# A minibinder against ribosomal protein S18-alanine N-acetyltransferase

The target was ribosomal protein S18-alanine N-acetyltransferase from a Clostridiaceae bacterium.

Target sequence: MKKEEYEVRSARMEDIDALVLIDHASFSIPWSKESLQTFVQDGLHRDCFVAVITEAPKRIIGYVAIQFVADEAEISNIAVCPEARGSGAGRAMLEKAVDSLFERGVEAIFLEVRESNAAAKKLYESCGFEPVGRRKDYYSNPLEDALLYCKRMKVVNPY

Starting binder sequence: AEVTLDDGVTLDLEREGDRVFGHLSSPPLPAGFDPDDPFYIAFFDATAPDGSTHFVRIRKADPADPRTFEVKSDAPEELLAAN

Predicted starting complex, target first:
């Protein structure tokens, strides 16, 4: 399998139509265009990054949307278009999001994932996320539990 | 003191030292809330009575009381003063 070359950058408003398509292809209940715009534009409590294939023609193959307050954050959505899954783009976006949140002083990052999504669980665990809870019937179409994961950014001195 | 979350739920706010708690006095419960989930966490845009908006994270504060949440915001004094 050939690994796609890509870069991760801040999302821009001209990316929105691509984000809508990726979101629609990825989630049973997609976000509105307005919600995606808010994550791209906010800057105070929300941010968004995209993975872009660097080879011509350049195209967006994934996005990650985050929100944060004080020392806590959430990966609100992360998606890679179906044809680019397995390329490493999901990891690269997750790492960019984590680095961005660390620079902001975030100490704990949360996310939810479908219990059945083995690939995503492996990815999150490999990036230092650990399961910390379960939200029953959180997802629909189909109805399914979510697992809650958390990554902690600082090591607490045990003294 | 109170705030209304963007899903329509109202929390009565109380400060205890440097922590803020929100008490849910009546239905409805926040969307996706499960009283059996010890790690419930959610983020909301919240509106105070003076019309100001605040971004908050709520988390289940007490396993024995599903109606009490720990509320985190960038400026808890401004959140409380908006009442």
């Amino acid at each position: 399998m050939k690994k796609e070359e890509y870069e991760v950058r801040s999302a821009r408003m001209e990316d929105i139509d691509a984000l809508v398509l990726i979101d629609h292809a990825s989630f049973s209940i997609p976000w509105s265009k307005e919600s995606l715009q808010t994550f791209v534009q906010d800057g105070l409590h929300r941010d968004c990054f995209v993975a872009v294939i660097t080879e011509a023609p350049k195209r967006i193959i994934g996005y990650v949307a985050i929100q944060f307050v004080a020392d806590e954050a959430e990966i609100s959505n992360i998606a890679v278009c179906p044809e680019a899954r397995g390329s490493g783009a999901g990891r690269a976006m997750l790492e960019k999001a984590v680095d961005s949140l660390f620079e902001r002083g975030v100490e704990a990052i949360f996310l939810e994932v479908r219990e059945s999504n083995a690939a995503a669980k492996k990815l999150y665990e490999s990036c230092g996320f650990e399961p910390v809870g379960r939200r029953k019937d959180y997802y629909s179409n189909p109805l399914e539990d979510a697992l809650l994961y958390c990554k902690r950014m600082k090591v607490v001195n045990p003294y | 003191a109170e705030v209304t979350l963007d899903d329509g739920v109202t929390l009565d706010l109380e400060r205890e030292g440097d922590r803020v708690f929100g008490h849910l006095s009546s239905p409805p419960l926040p969307a996706g809330f499960d009283p059996d989930d010890p790690f419930y966490i959610a983020f909301f845009d919240a509106t105070a009575p003076d019309g100001s908006t605040h971004f908050v994270r709520i988390r289940k504060a007490d396993p024995a009381d599903p109606r009490t949440f720990e509320v985190k915001s960038d400026a808890p004094e401004e959140l409380l003063a908006a009442n």

All structures and binding outcomes were predicted by computation, not measured.

## 1. G32A and D37K

Predicted binding after G32A and D37K was worse than that of the starting design, which was retained. Binder loop residue D37 had rested against target R135, whereas lysine only grazed R135 and K136, perhaps repelled by their like charge. Binder position 32 stayed peripheral.

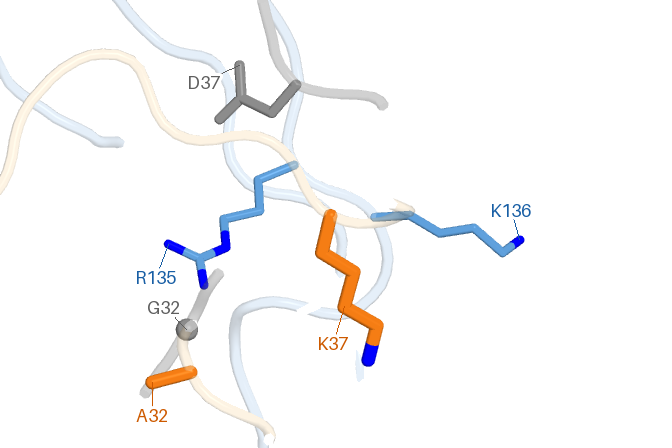
G32A and D37K near target R135 and K136, with the old binder laid onto the new pose, old side chains gray, new ones orange and target residues blue. Only one of the repeated predictions is pictured each time, with dashes for its possible hydrogen bonds; a bond that most other predictions lack is treated as absent in the text.

## 2. R59H and D74W

Carrying R59H and D74W, the binder was predicted to bind far worse than the starting design. Its strand residue R59 had formed a salt bridge with target E72, and its loop residue D74 had hydrogen-bonded to target H45 and the A70 backbone. The mutant could not be placed reliably, and either lost charge may have mattered.

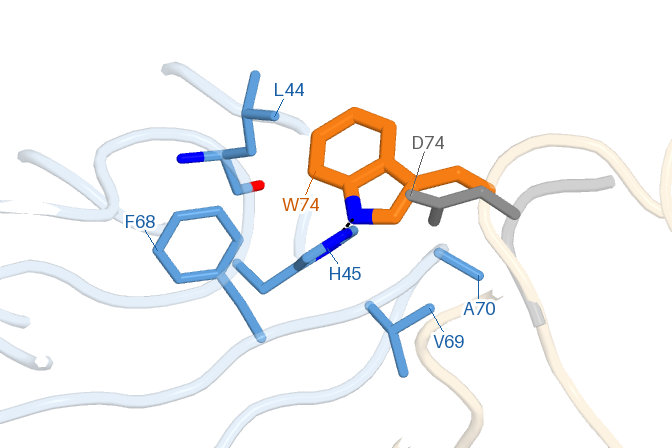
D74W beside target H45, F68, V69 and A70.

## 3. I41M and F55W

When I41M and F55W were applied, modelled binding fell sharply. Binder M41 lay against target F110, as isoleucine had. On strand 5, W55 gained a hydrogen bond to the target's F68 backbone but stopped packing on Q67. The links from binder D45 to target R46 and from binder D74 to target H45 also broke, suggesting that the larger ring disturbed its polar neighbours.

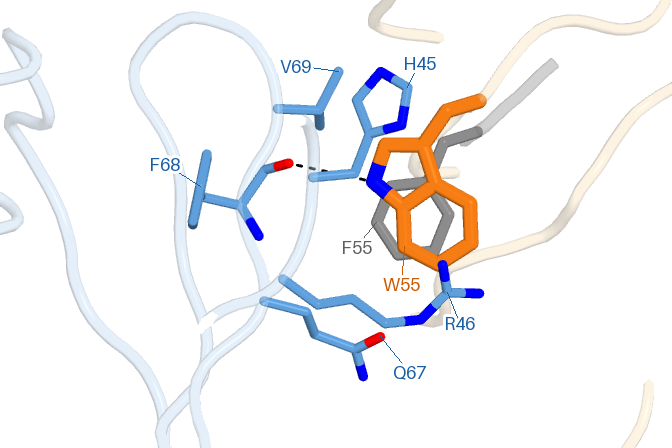
F55W among target H45, R46, Q67, F68 and V69.

## 4. V56L and D74F

V56L and D74F sent predicted binding far below that of the starting design. No dependable complex emerged. Binder V56 had only brushed target V69, so the likelier cause was position 74, where a phenyl ring could not replace aspartate's hydrogen bonds.

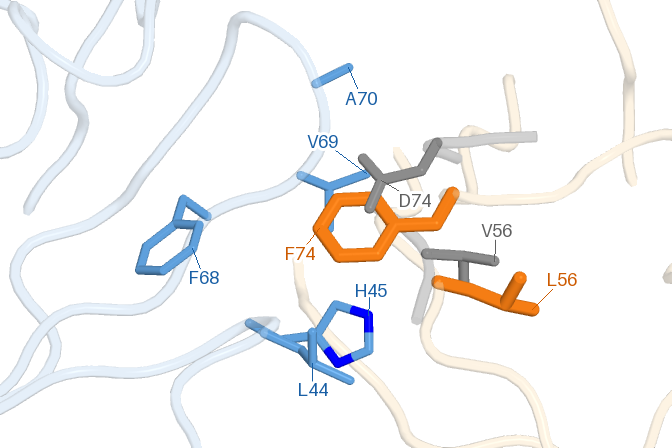
V56L and D74F near target H45, V69 and A70.

## 5. F39W and F43W

Computed binding after F39W and F43W was better than that of the starting design, and this mutant became the best design so far. In a binder loop, W39 kept the contacts with target G133 and L148 and added V132, R134 and R135. On strand 4, W43 still covered target Q67, V69, A73 and E74, reached F68 and E72, and hydrogen-bonded to E74. Tryptophan offers a broader face than phenylalanine and an NH donor, which plausibly suited these target strands, although neither change was tested alone.

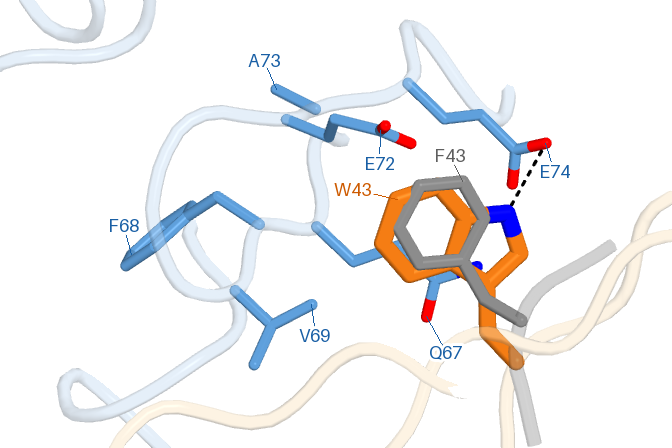
F43W against target Q67, F68, V69, E72, A73 and E74.

## 6. I41V and S73A

With I41V and S73A, the binder was expected to bind about as well as the best design so far, and neither change was kept. Before and after, binder position 41 merely skirted target E112 and R135, as position 73 did target V69 and A70. Trimming such marginal side chains apparently cost little.

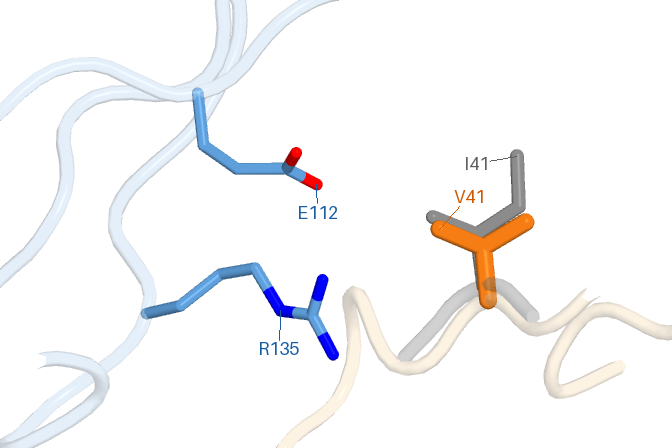
I41V near target E112 and R135.

## 7. F55V and K72P

Once F55V and K72P were introduced, predicted binding dropped steeply. Binder F55 had spanned target H45, R46 and Q67 through V69, while binder K72 had formed salt bridges with target D71 and E72. The mutant's placement was uncertain. Valine was probably too short for the patch, and proline removed a charge and may have distorted strand 6.

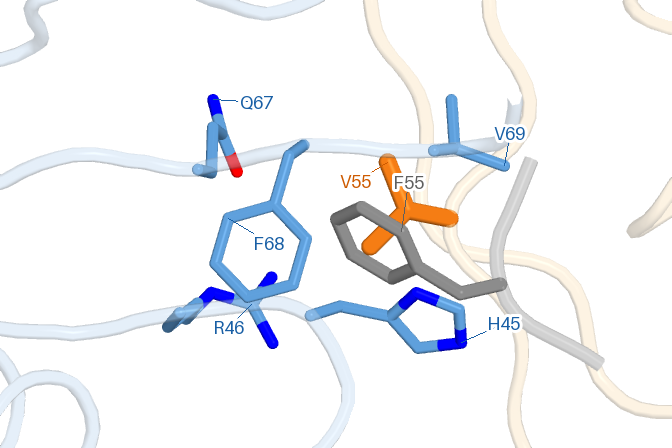
F55V with target H45, R46, Q67, F68 and V69.

## 8. D37E and F55Y

D37E and F55Y left modelled binding far below that of the best design so far. Binder D37 had by then acquired a salt bridge to target R135. The longer glutamate lost it, and binder W39 also lost its packing there, so charge alone seemed insufficient at position 37. Binder Y55 hydrogen-bonded to target Q67 but gave up packing on F68 and V69, which may also have contributed.

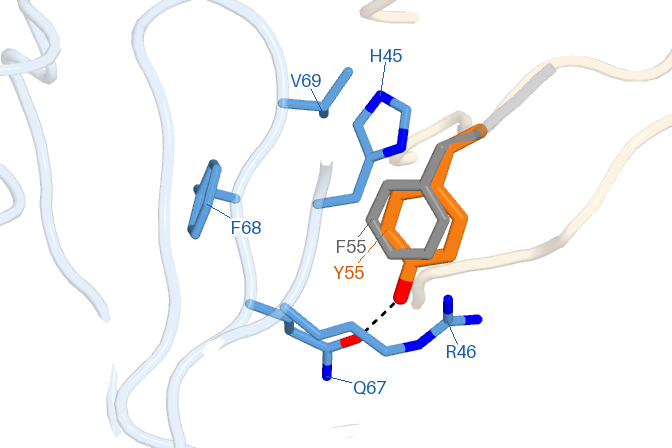
F55Y beside target H45, R46, Q67, F68 and V69.

## 9. K72M and D74Y

Predicted binding after K72M and D74Y was far worse than that of the best design so far. No trustworthy pose was found. Methionine could not replace lysine's salt bridges to target D71 and E72, and tyrosine may have been too bulky for aspartate's place beside target H45 and A70.

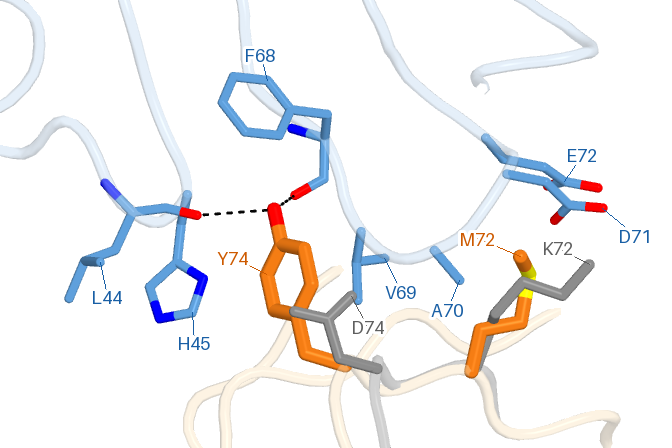
K72M and D74Y near target H45, A70, D71 and E72.

## 10. D37N and D74N

Bearing D37N and D74N, the binder was computed to bind worse than the best design so far. Its N37 traded the salt bridge with target R135 for a hydrogen bond to the R134 backbone. Its N74 held the target's A70 backbone but released H45. Binder W39 also lost target R135, and binder W43 its hydrogen bond to target E74. Since asparagine nearly matches aspartate in size, the carboxylate itself appeared to matter at one or both positions.

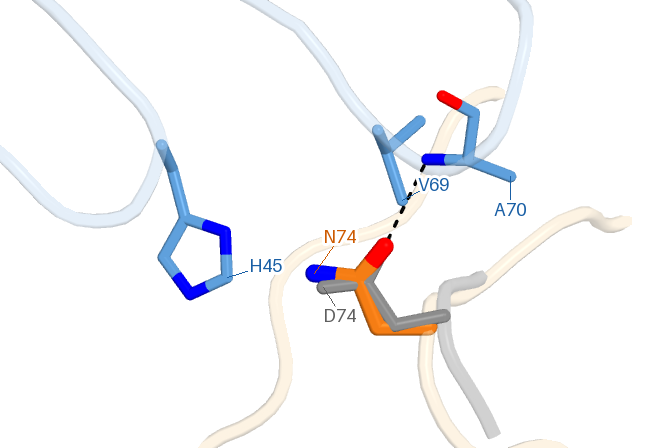
D74N beside target H45, V69 and A70.

## 11. F55H and K72R

When F55H and K72R were applied, predicted binding went down. Binder R72 preserved the salt bridges to target D71 and E72. Binder H55 hydrogen-bonded to target Q67 but packed only against H45, so the smaller ring's reduced coverage was the more evident loss.

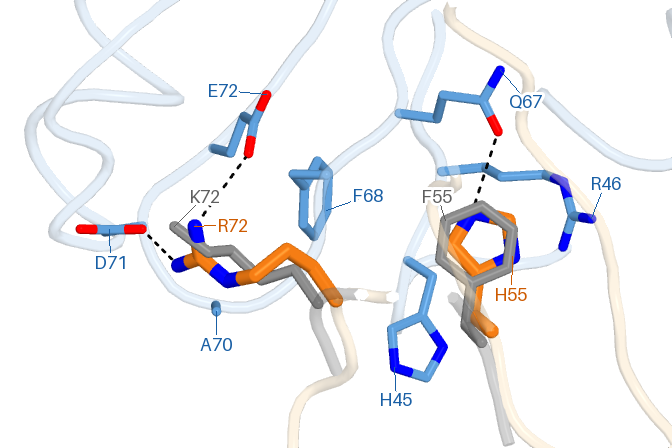
F55H and K72R with target H45, Q67, D71 and E72.

## 12. W43K and D45Y

W43K and D45Y put expected binding far below that of the best design so far. Both lay on binder strand 4, and the mutant had no well-defined pose. Lysine removed the broad ring lying across the target strands, and tyrosine removed the charge that paired with target R46. Either could have explained the decline.

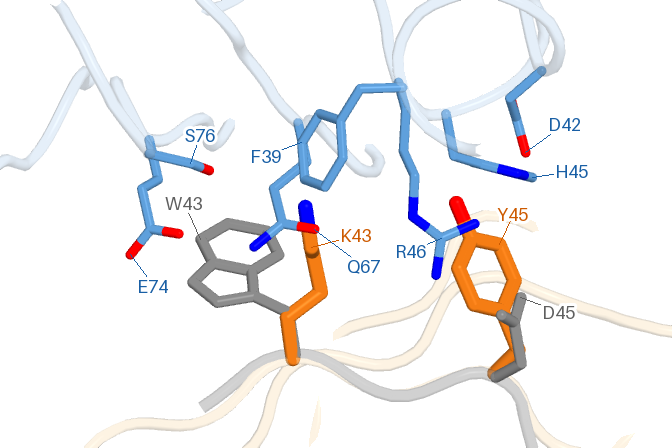
W43K and D45Y, laid onto the earlier design's pose, near target H45, R46, Q67 and E74.

## 13. W43I and R57Y

Modelled binding after W43I and R57Y was far worse than that of the best design so far. The docking was again uncertain. Isoleucine, though hydrophobic, lacked tryptophan's reach and its donor for target E74, while tyrosine could not reproduce the salt bridge from binder R57 to target E72. Both losses may have counted.

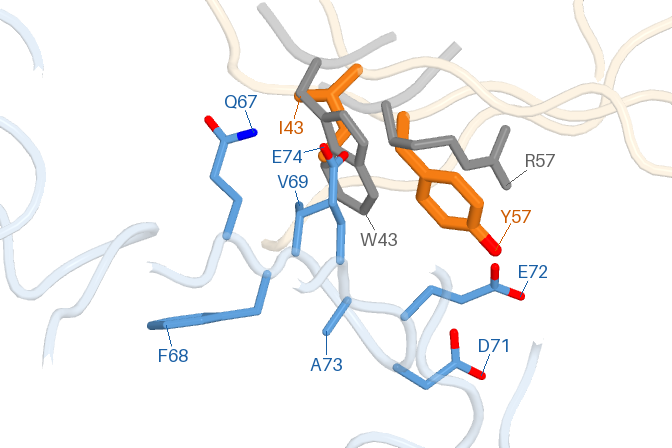
W43I and R57Y near target Q67, V69, E72 and E74.

## 14. R57K and D74W

Carrying R57K and D74W, the binder was predicted to bind far worse than the best design so far. Its K57 kept the salt bridge to target E72. Its W74 hydrogen-bonded to target H45 and lay against F68, V69 and A70, but lost the A70 backbone bond, while binder W43 slipped off target E72. These modest shifts did not readily explain so large a fall.

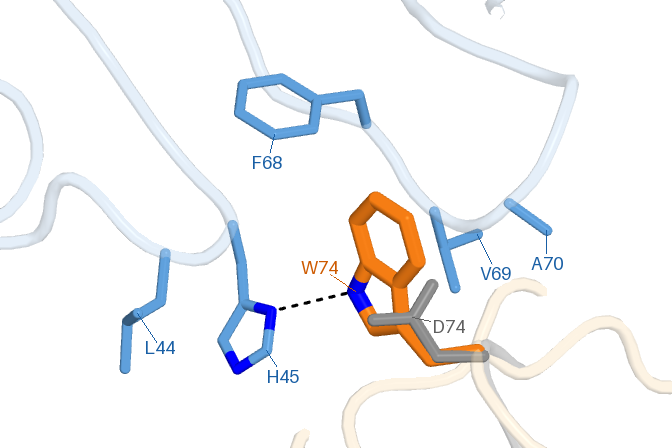
D74W with target L44, H45, F68, V69 and A70.

## 15. F55Y and R57Y

With F55Y and R57Y applied, computed binding fell greatly. Binder Y55 gained a hydrogen bond to target Q67 and lost contact with F68. Binder Y57 still reached target E72, but through packing and a hydrogen bond, possibly a poor substitute for a salt bridge. Binder W43 also left target E72, and binder D74 released the target's A70 backbone.

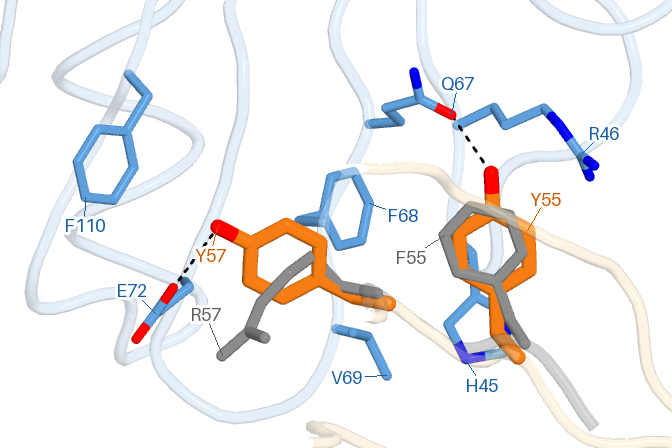
F55Y and R57Y among target H45, R46, Q67, V69 and E72.

## 16. F55Y and S73T

F55Y and S73T raised predicted binding above that of the best design so far, and both were carried forward. Binder Y55 packed against target H45, R46 and V69 and hydrogen-bonded to R46 as well as Q67. Binder T73 remained marginal, while its neighbour D74 exchanged the target's A70 backbone bond for packing on V69. Target E72 lost its salt bridge with binder K72 and its contact with binder W43.

The hydrogen bond to target R46, absent from mutants 8 and 15, may have helped. Since those also carried F55Y, the accompanying change evidently mattered: D37E and R57Y may have masked a benefit, or threonine, which favors strands, may have helped seat the binder.

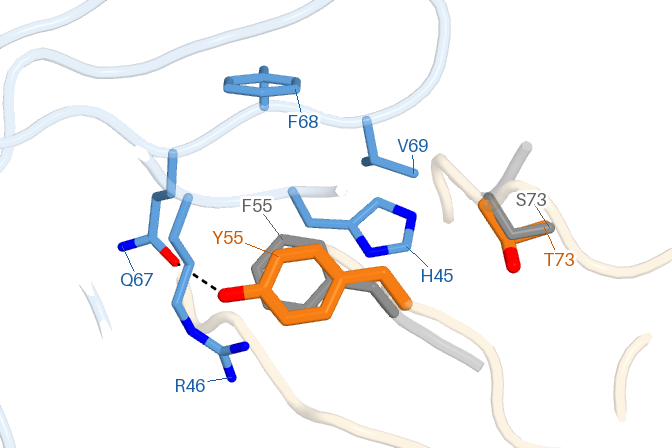
F55Y and S73T near target H45, R46, Q67 and V69.

## 17. Y40W and Y55H

Predicted binding after Y40W and Y55H was worse than that of the best design so far. Binder position 40 hardly reached target R135 with either ring. Binder H55 kept the hydrogen bond to target Q67 but lost R46, probably for lack of reach. Restored links from binder K72 and D74 to target E72 and A70, respectively, did not compensate.

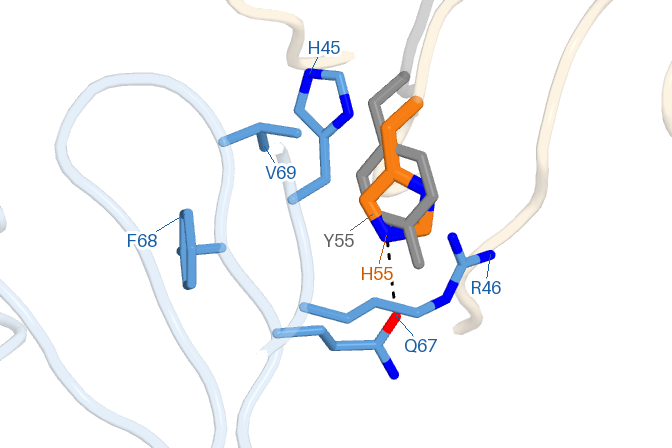
Y55H beside target H45, R46, Q67 and V69.

## 18. W39T and D74M

With W39T and D74M, the binder was expected to bind far worse than the best design so far. It could not be positioned with confidence. Threonine was presumably too small to cover target V132, G133, R135 and L148, and methionine was a poor replacement for aspartate as a partner for target H45.

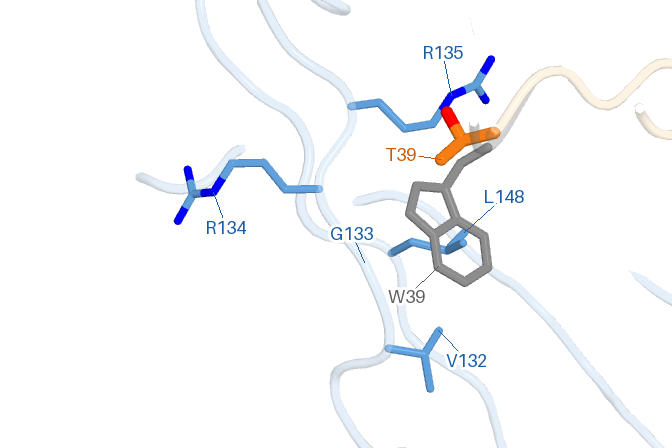
W39T, laid onto the earlier design's pose, near target V132, G133, R135 and L148.

## The final design and what the target favored

The best design overall was mutant 16, carrying F39W, F43W, F55Y and S73T. Its predicted binding was far better than that of the starting design, and its interface was modelled with confidence.

Final binder sequence: AEVTLDDGVTLDLEREGDRVFGHLSSPPLPAGFDPDDPWYIAWFDATAPDGSTHYVRIRKADPADPRTFEVKTDAPEELLAAN

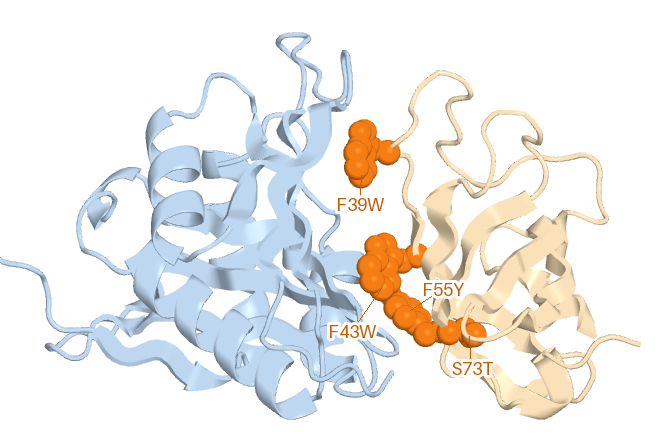
The final complex, with the target pale blue, the binder pale orange and the side chains changed from the start as orange spheres.

The predictions favored large aromatic side chains at binder positions 39, 43 and 55. Tryptophan at 39 covered the target around G133 and L148, and tryptophan at 43 lay across the strands bearing target V69 and A73 while hydrogen-bonding to E74. Position 55 suited phenylalanine or, alongside T73, a tyrosine that bonded to target R46 and Q67.

Around these rings, the predictions favored complementary polar groups: binder aspartates at 37, 45 and 74 facing target R135, R46 and H45, respectively, and basic binder residues at 57, 59 and 72 facing the target's acidic D71 and E72.

Because changes came in pairs, individual preferences remained inferences. The modelled results argued against shrinking the aromatic residues, placing tryptophan at 55, removing the complementary charges, lengthening binder D37 or replacing binder D74 with a bulky side chain.